# Side-chain swaps in a minibinder against a betaproteobacterial Rho-GAP domain-containing protein

The starting design was a 93-residue minibinder that laid its second and third helices against a Rho-GAP domain-containing protein from Betaproteobacteria.

Target sequence, possibly a single domain: MSTAGLFSRTGVRYEVALDVLGAIIAHHSEQIAIERDKPQPDENAIKVAELAKSSLRDLREALEPDDEDGIESVIQRFGQQARDLYASN

Starting binder: SPEEREEALRKALEVIREARTYAPYFGKYRRHFEAILDEYEYLLRRFRNDPEKFEHIARALIAFVIRFAYFLLKKGELDPEVFERILREFGPD

The predicted pose of the binder on its target:
């Protein structure tokens, strides 16, 4: 792989998108663990979180480092959600 | 080559293992940090035969570790000495 690809604006944005999605996926994993530890777990909440996690993992896997529109769409759709995760704790 | 890919994976998993050793210093953010590392490990294993994606993922992992530690340092929730150790281990030379 060329060094130019690693330092291109699209390559840097690809890595940002991976990070954004990873944080949200990790949040779902935490919420699932918390819910499962409750005396009366809400099974629907767990199922919704597992589906969201699976969908986001699929999106993260499918994203290509040269797909500028896909990369920017991810950052636009999910960037604020990821930032909010750090602020809420 | 297959041999180079296996060595790259071994090195990347070592980075993840080393990063995990810092999780106990991260207080209430420990579980979140560990969960994000799990997701990076998943991607590294998934794309071990895709050198372009693999290198981006490995780079993103290192940037994440440093940025996460810096975020906690700025909030006053990470010992500065621990941050300096993280920067020495994962930062640019």
């Amino acid at each position: 792989m060329s060094t130019a690809g690693l330092f291109s604006r699209t390559g840097v944005r690809y890595e940002v998108a991976l990070d954004v999605l990873g944080a949200i996926i990790a949040h779902h994993s935490e919420q699932i663990a918390i819910e499962r530890d409750k005396p009366q777990p809400d099974e629907n909440a767990i199922k919704v979180a597992e589906l969201a996690k699976s969908s986001l993992r699929d999106l993260r896997e499918a994203l290509e480092p040269d797909d500028e529109d896909g990369i920017e769409s991810v950052i636009q759709r999910f960037g604020q959600q990821a930032r909010d995760l750090y602020a809420s704790n | 080559s297959p041999e180079e890919r296996e060595e790259a994976l071994r090195k990347a998993l070592e980075v993840i293992r080393e990063a995990r050793t810092y999780a106990p210093y991260f207080g209430k953010y420990r579980r979140h940090f560990e969960a994000i590392l799990d997701e990076y490990e998943y991607l590294l294993r998934r794309f071990r035969n895709d050198p372009e994606k693999f290198e981006h993922i490995a780079r993103a992992l290192i940037a994440f570790v440093i940025r996460f530690a810096y975020f906690l340092l700025k909030k006053g929730e990470l010992d500065p000495e621990v941050f300096e150790r993280i920067l020495r281990e994962f930062g640019p030379d």

Nothing was tested at the bench; all structures and effects on binding were computed.

Along binder helix 2, His32, Ala35 and Ile36 gathered around target Ala26, Glu39 paired with target Arg57, and Tyr42, Arg46 and Phe47 surrounded target Glu61. From helix 3, Lys53, Arg59 and Arg67 formed salt bridges with target Glu64, Glu15 and Asp19, respectively, while Phe68 and Phe71 met target Tyr86. Each round modified the best design so far, called the template.

## Round 1: Y42R/I57N/A60N/R67Y

In silico, this variant's affinity fell far below the template's, and it could not be placed reliably. R67Y removed the charge paired with target Asp19, and A60N enlarged a small residue beside target Glu15. Either may have contributed, but no swap was tested alone.

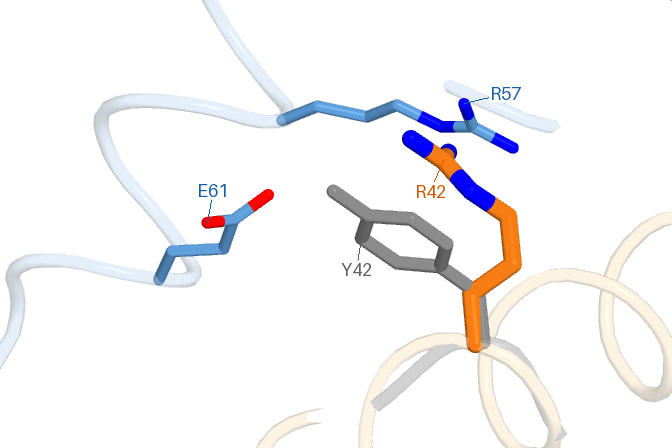
Y42R overlaid on the template pose near target Arg57 and Glu61, with the old side chain gray, the new one orange and target residues blue. Dashes in these pictures mark polar contacts in a single prediction; only those that persist from model to model count as bonds in the text.

## Round 2: E39K/L43W/F47E/R59K

These swaps appeared to compromise predicted binding severely, leaving no dependable pose. E39K put a positive charge where the binder had paired with target Arg57, and F47E put a negative one beside target Glu61, so repulsion was a plausible cause.

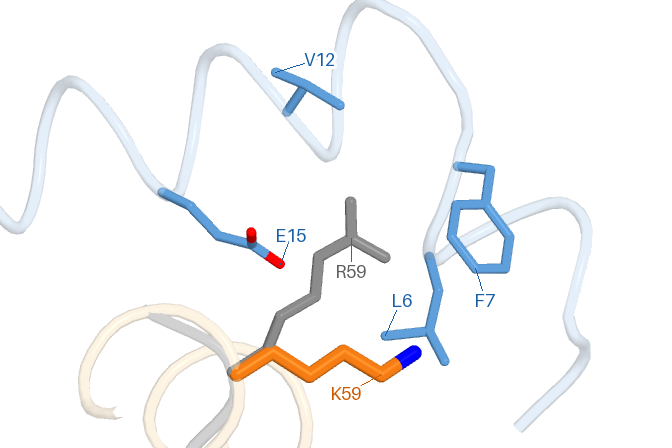
R59K overlaid on the template pose near target Leu6, Phe7 and Glu15.

## Round 3: E39Q/Y40F/F47Y/K53E

This set greatly destabilized the modelled complex, whose geometry became uncertain. The aromatic exchanges were conservative, but E39Q neutralized the partner of target Arg57, and K53E reversed the charge facing target Glu64. Losing those salt bridges was the likelier explanation.

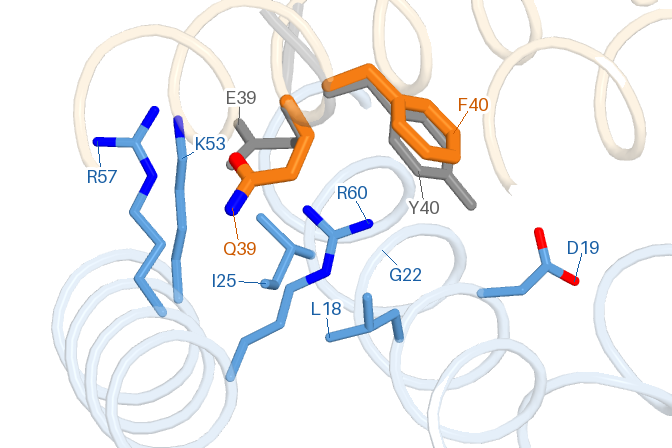
E39Q/Y40F overlaid on the template pose near target Leu18, Asp19, Arg57 and Arg60.

## Round 4: K28L/F47H/R59V/A60H

Predicted binding was sharply diminished in this mutant, and no credible pose emerged. Binder Lys28 had hydrogen-bonded to the backbone of target Asn89, which a leucine side chain cannot do. A60H also added bulk against target Glu15, although individual contributions remained unknown.

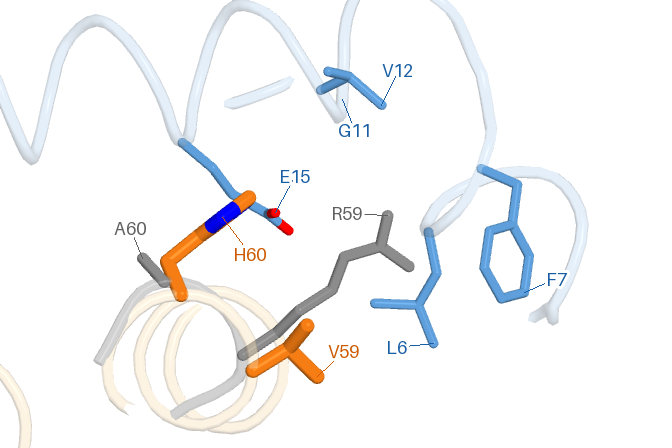
R59V/A60H overlaid on the template pose near target Leu6, Phe7 and Glu15.

## Round 5: H32G/A35G

H32G/A35G greatly weakened computed binding and left the pose unresolved. Binder His32 had touched target Ala23, Ala26, His27 and Tyr86 and hydrogen-bonded to Glu30, while binder Ala35 had rested on target Ala26. The glycines removed this side-chain surface and may also have loosened helix 2.

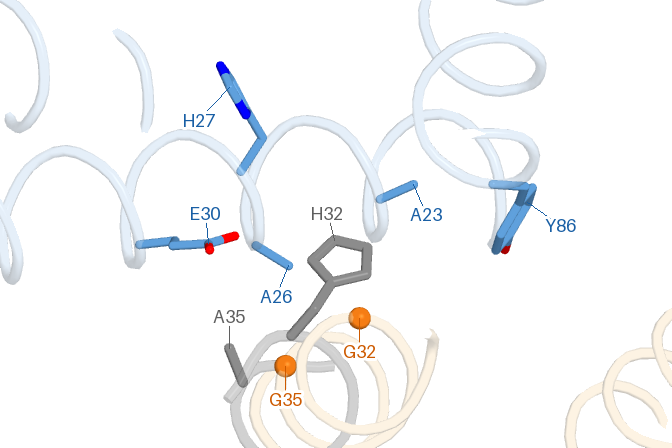
H32G/A35G with target Ala23, Ala26, His27, Glu30 and Tyr86.

## Round 6: E39V/Y40M/F47H/F71G

This variant was predicted to bind far less strongly, with no trustworthy placement. Valine could not replace the salt bridge from binder Glu39 to target Arg57, and F71G deleted a side chain lying against target Tyr86. Both losses could have mattered.

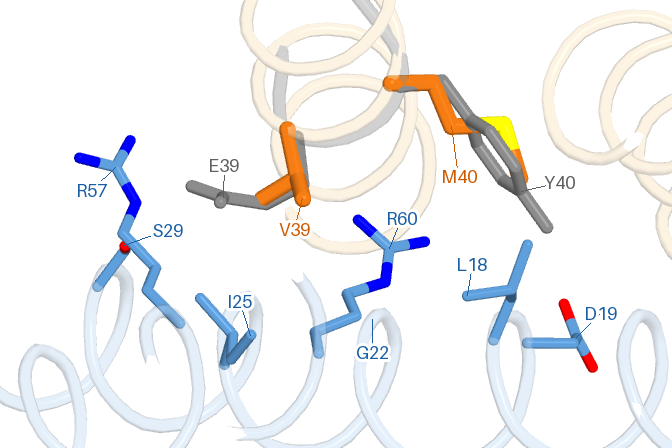
E39V/Y40M overlaid on the template pose near target Leu18, Ile25, Arg57 and Arg60.

## Round 7: H32Y/I36Q/Y42R/H56R

In silico, affinity declined steeply with these swaps, and the pose was indeterminate. Binder His56 had nestled among target Leu6, Gly11, Tyr14, Glu15 and Pro65. Larger replacements may have fitted poorly at both histidine sites, while I36Q brought a polar amide to target Ala23 and Ala26.

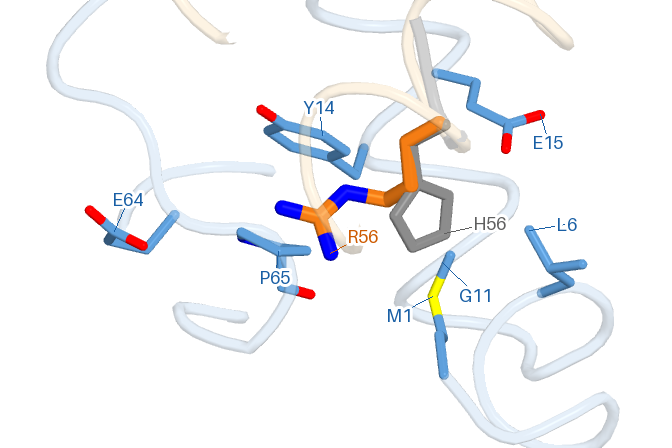
H56R overlaid on the template pose near target Leu6, Tyr14, Glu15 and Pro65.

## Round 8: H32F/A35S/E39V/F71E

This combination appeared to compromise modelled binding badly, and no reliable complex resulted. H32F removed the side-chain hydrogen bond to target Glu30, E39V again removed the partner of target Arg57, and F71E set a charge against target Tyr86. Their effects could not be separated.

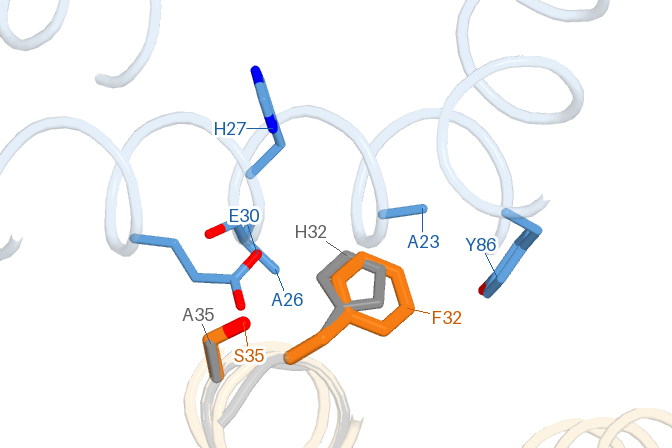
H32F/A35S overlaid on the template pose near target Ala26, His27 and Glu30.

## Round 9: E39H/K53V

E39H/K53V strongly destabilized the predicted complex, leaving its arrangement in doubt. The original residues had formed salt bridges with target Arg57 and Glu64, and binder Lys53 had also bonded to the backbone of target Glu61. At least one of the two binder positions therefore seemed important. The starting design remained the template.

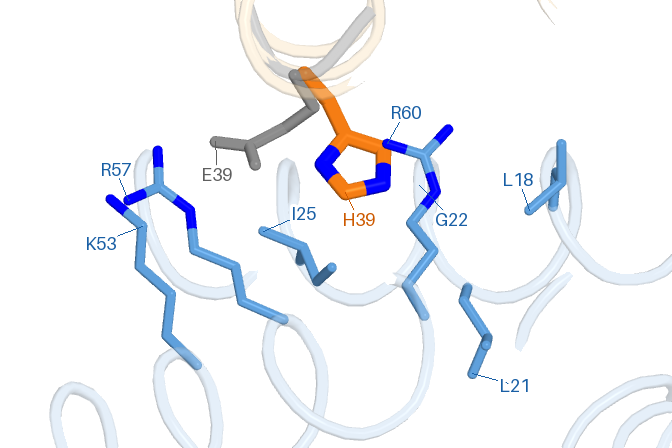
E39H overlaid on the template pose near target Ile25, Arg57 and Arg60.

## Round 10: I36M/F68Y

Predicted binding was enhanced in the I36M/F68Y mutant, which became the template. Met36 kept isoleucine's contacts with target Ala23 and Ala26 and also reached Gly22, suggesting that a longer, flexible chain suited this patch of small residues. Binder Tyr68 stayed against target Tyr86.

Nearby, binder His32 gained a hydrogen bond to the backbone of target Ala23, while binder Glu39 lost its backbone hydrogen bond with target Arg60. Neither swap could be credited alone.

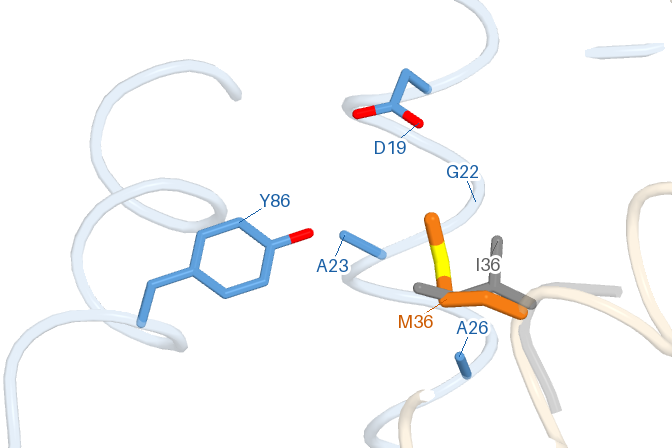
I36M with target Gly22, Ala23 and Ala26.

## Round 11: R31Y/L43E/F47N/E52W

These swaps weakened computed binding. Binder Glu43 gained a salt bridge with target Arg60 but sat near the like-charged Glu61. Binder Asn47 only grazed that glutamate and Tyr42 lost hold of it, while binder Tyr31 scarcely reached target Glu30. These costs apparently outweighed the added contacts of binder Trp52 with target Met1 and Asp66.

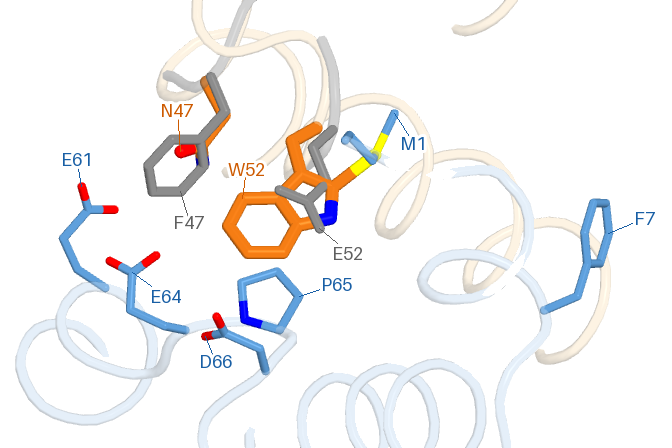
E52W/F47N with target Met1, Glu61, Pro65 and Asp66.

## Round 12: R46K/Y68F

The R46K/Y68F variant was expected to bind less strongly. Local contacts did not explain this: Lys46 kept the salt bridge to target Glu61, and Phe68 still met target Tyr86. The effect may have been indirect, since binder His32 lost its hydrogen bond to target Ala23 and its packing against Ala26 and His27, though it gained a bond to Tyr86.

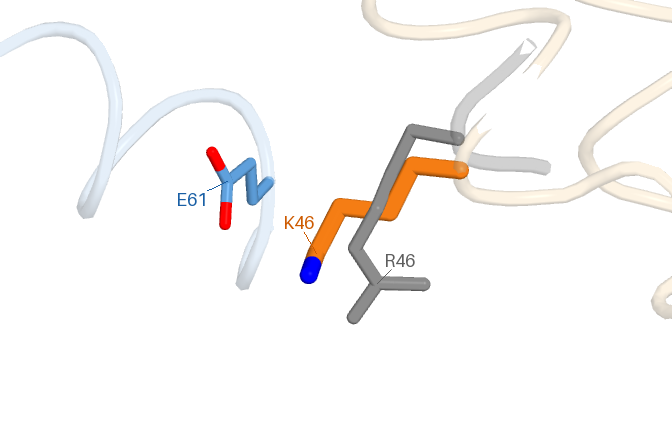
R46K with target Glu61.

## Round 13: Y40D/H56P/A60H/F71Y

In silico, this variant's affinity dropped far below the template's. Binder Asp40, His60 and Tyr71 made new polar contacts with target Arg60, Asp19 and Tyr86, respectively. However, binder Glu39 lost a salt bridge to target Arg60, and Pro56 touched only target Tyr14, giving up histidine's contacts with Gly11, Glu15 and Pro65. Proline may also have distorted helix 3.

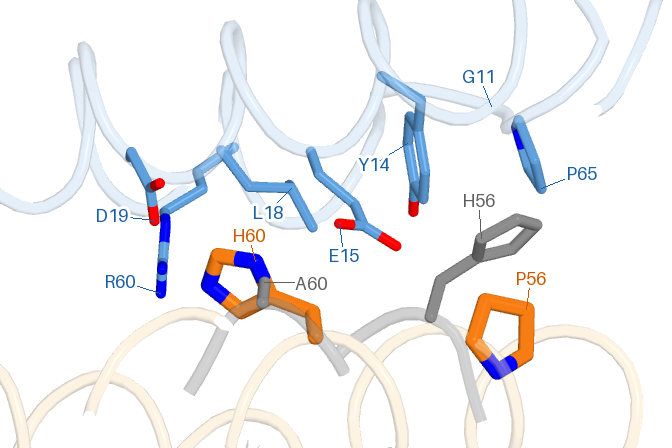
H56P/A60H with target Tyr14, Glu15, Leu18 and Asp19.

## Round 14: Y29E/E39W

Y29E/E39W appeared to compromise predicted binding heavily, and no convincing pose was found. In the template, Tyr29 only brushed the target, whereas Glu39 paired with target Arg57 and Arg60. Replacing that carboxylate with a bulky, neutral ring was the more probable cause.

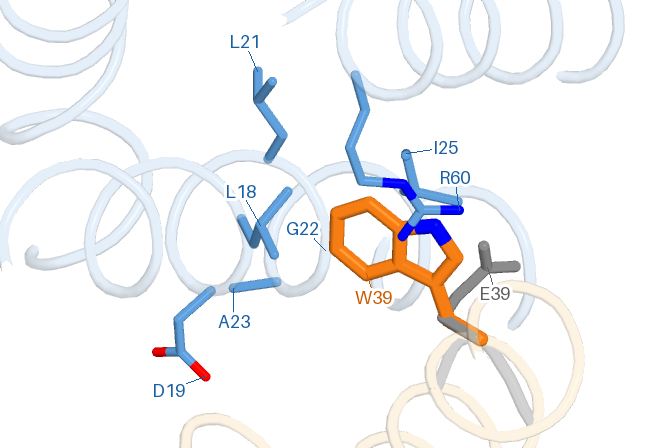
E39W overlaid on the template pose near target Gly22, Ile25 and Arg60.

## Round 15: K11R/Y42R/R46K/F71M

This set stabilized the modelled complex and was carried forward as the template. Binder Arg42 replaced tyrosine's hydrogen bond to target Glu61 with a salt bridge, alongside that of binder Lys46. The added pairing may have outweighed the new arginine's proximity to target Arg57.

Binder Met71 preserved the contact with target Tyr86 without a ring, and binder Arg11 had no steady contact with the target. The gain belonged to the set as a whole.

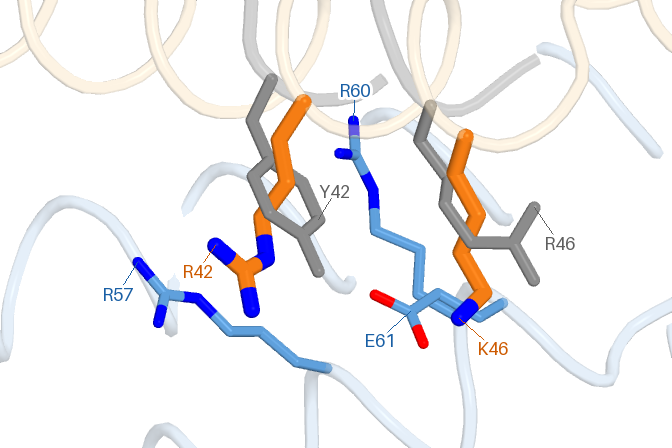
Y42R/R46K with target Arg57, Arg60 and Glu61.

## Round 16: R31H/R59E

Predicted binding was roughly preserved in the R31H/R59E mutant, and the template was retained. Binder position 31 barely reached target Glu30 with either side chain. R59E gave up packing against target Leu6 and Phe7 and turned a salt bridge with Glu15 into a like-charge approach. The contacts did not explain why this cost so little.

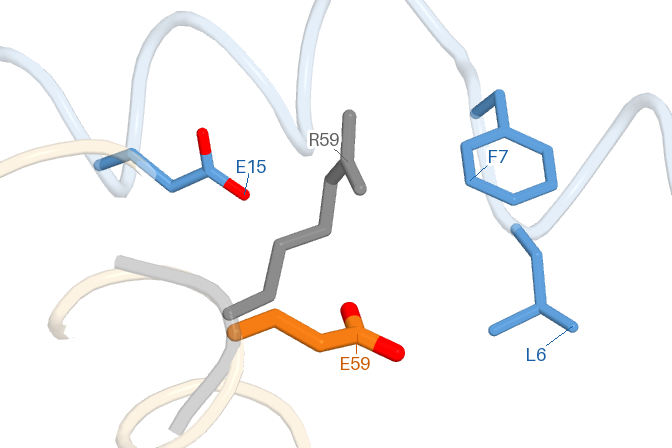
R59E with target Leu6, Phe7 and Glu15.

## The resulting design and the target's preferences

The best design carried K11R/I36M/Y42R/R46K/F68Y/F71M. It was predicted to bind far better than the start, with a confidently modelled interface.

Final binder: SPEEREEALRRALEVIREARTYAPYFGKYRRHFEAMLDEYERLLRKFRNDPEKFEHIARALIAFVIRYAYMLLKKGELDPEVFERILREFGPD

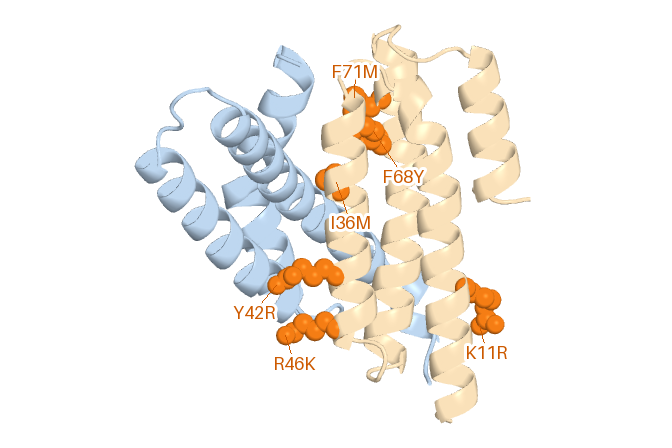
The final complex, with the target pale blue, the binder pale orange and side chains that differ from the start as orange spheres.

The predictions favored complementary charges: binder Glu39 against target Arg57, positive residues at binder positions 42 and 46 around target Glu61, and binder Lys53 and Arg67 against target Glu64 and Asp19. For packing, they favored histidines at binder positions 32 and 56, methionine at 36 over target Gly22 and Ala23, and tyrosine at 68 with methionine at 71 against target Tyr86. Binder positions 31 and 59 appeared more tolerant.

The predictions disfavored variants that replaced binder Glu39 or Lys53, put acids near target Glu61, enlarged binder Ala60, or introduced glycine or proline into the contacting helices. Because every round combined swaps, these preferences for single positions remained inferences.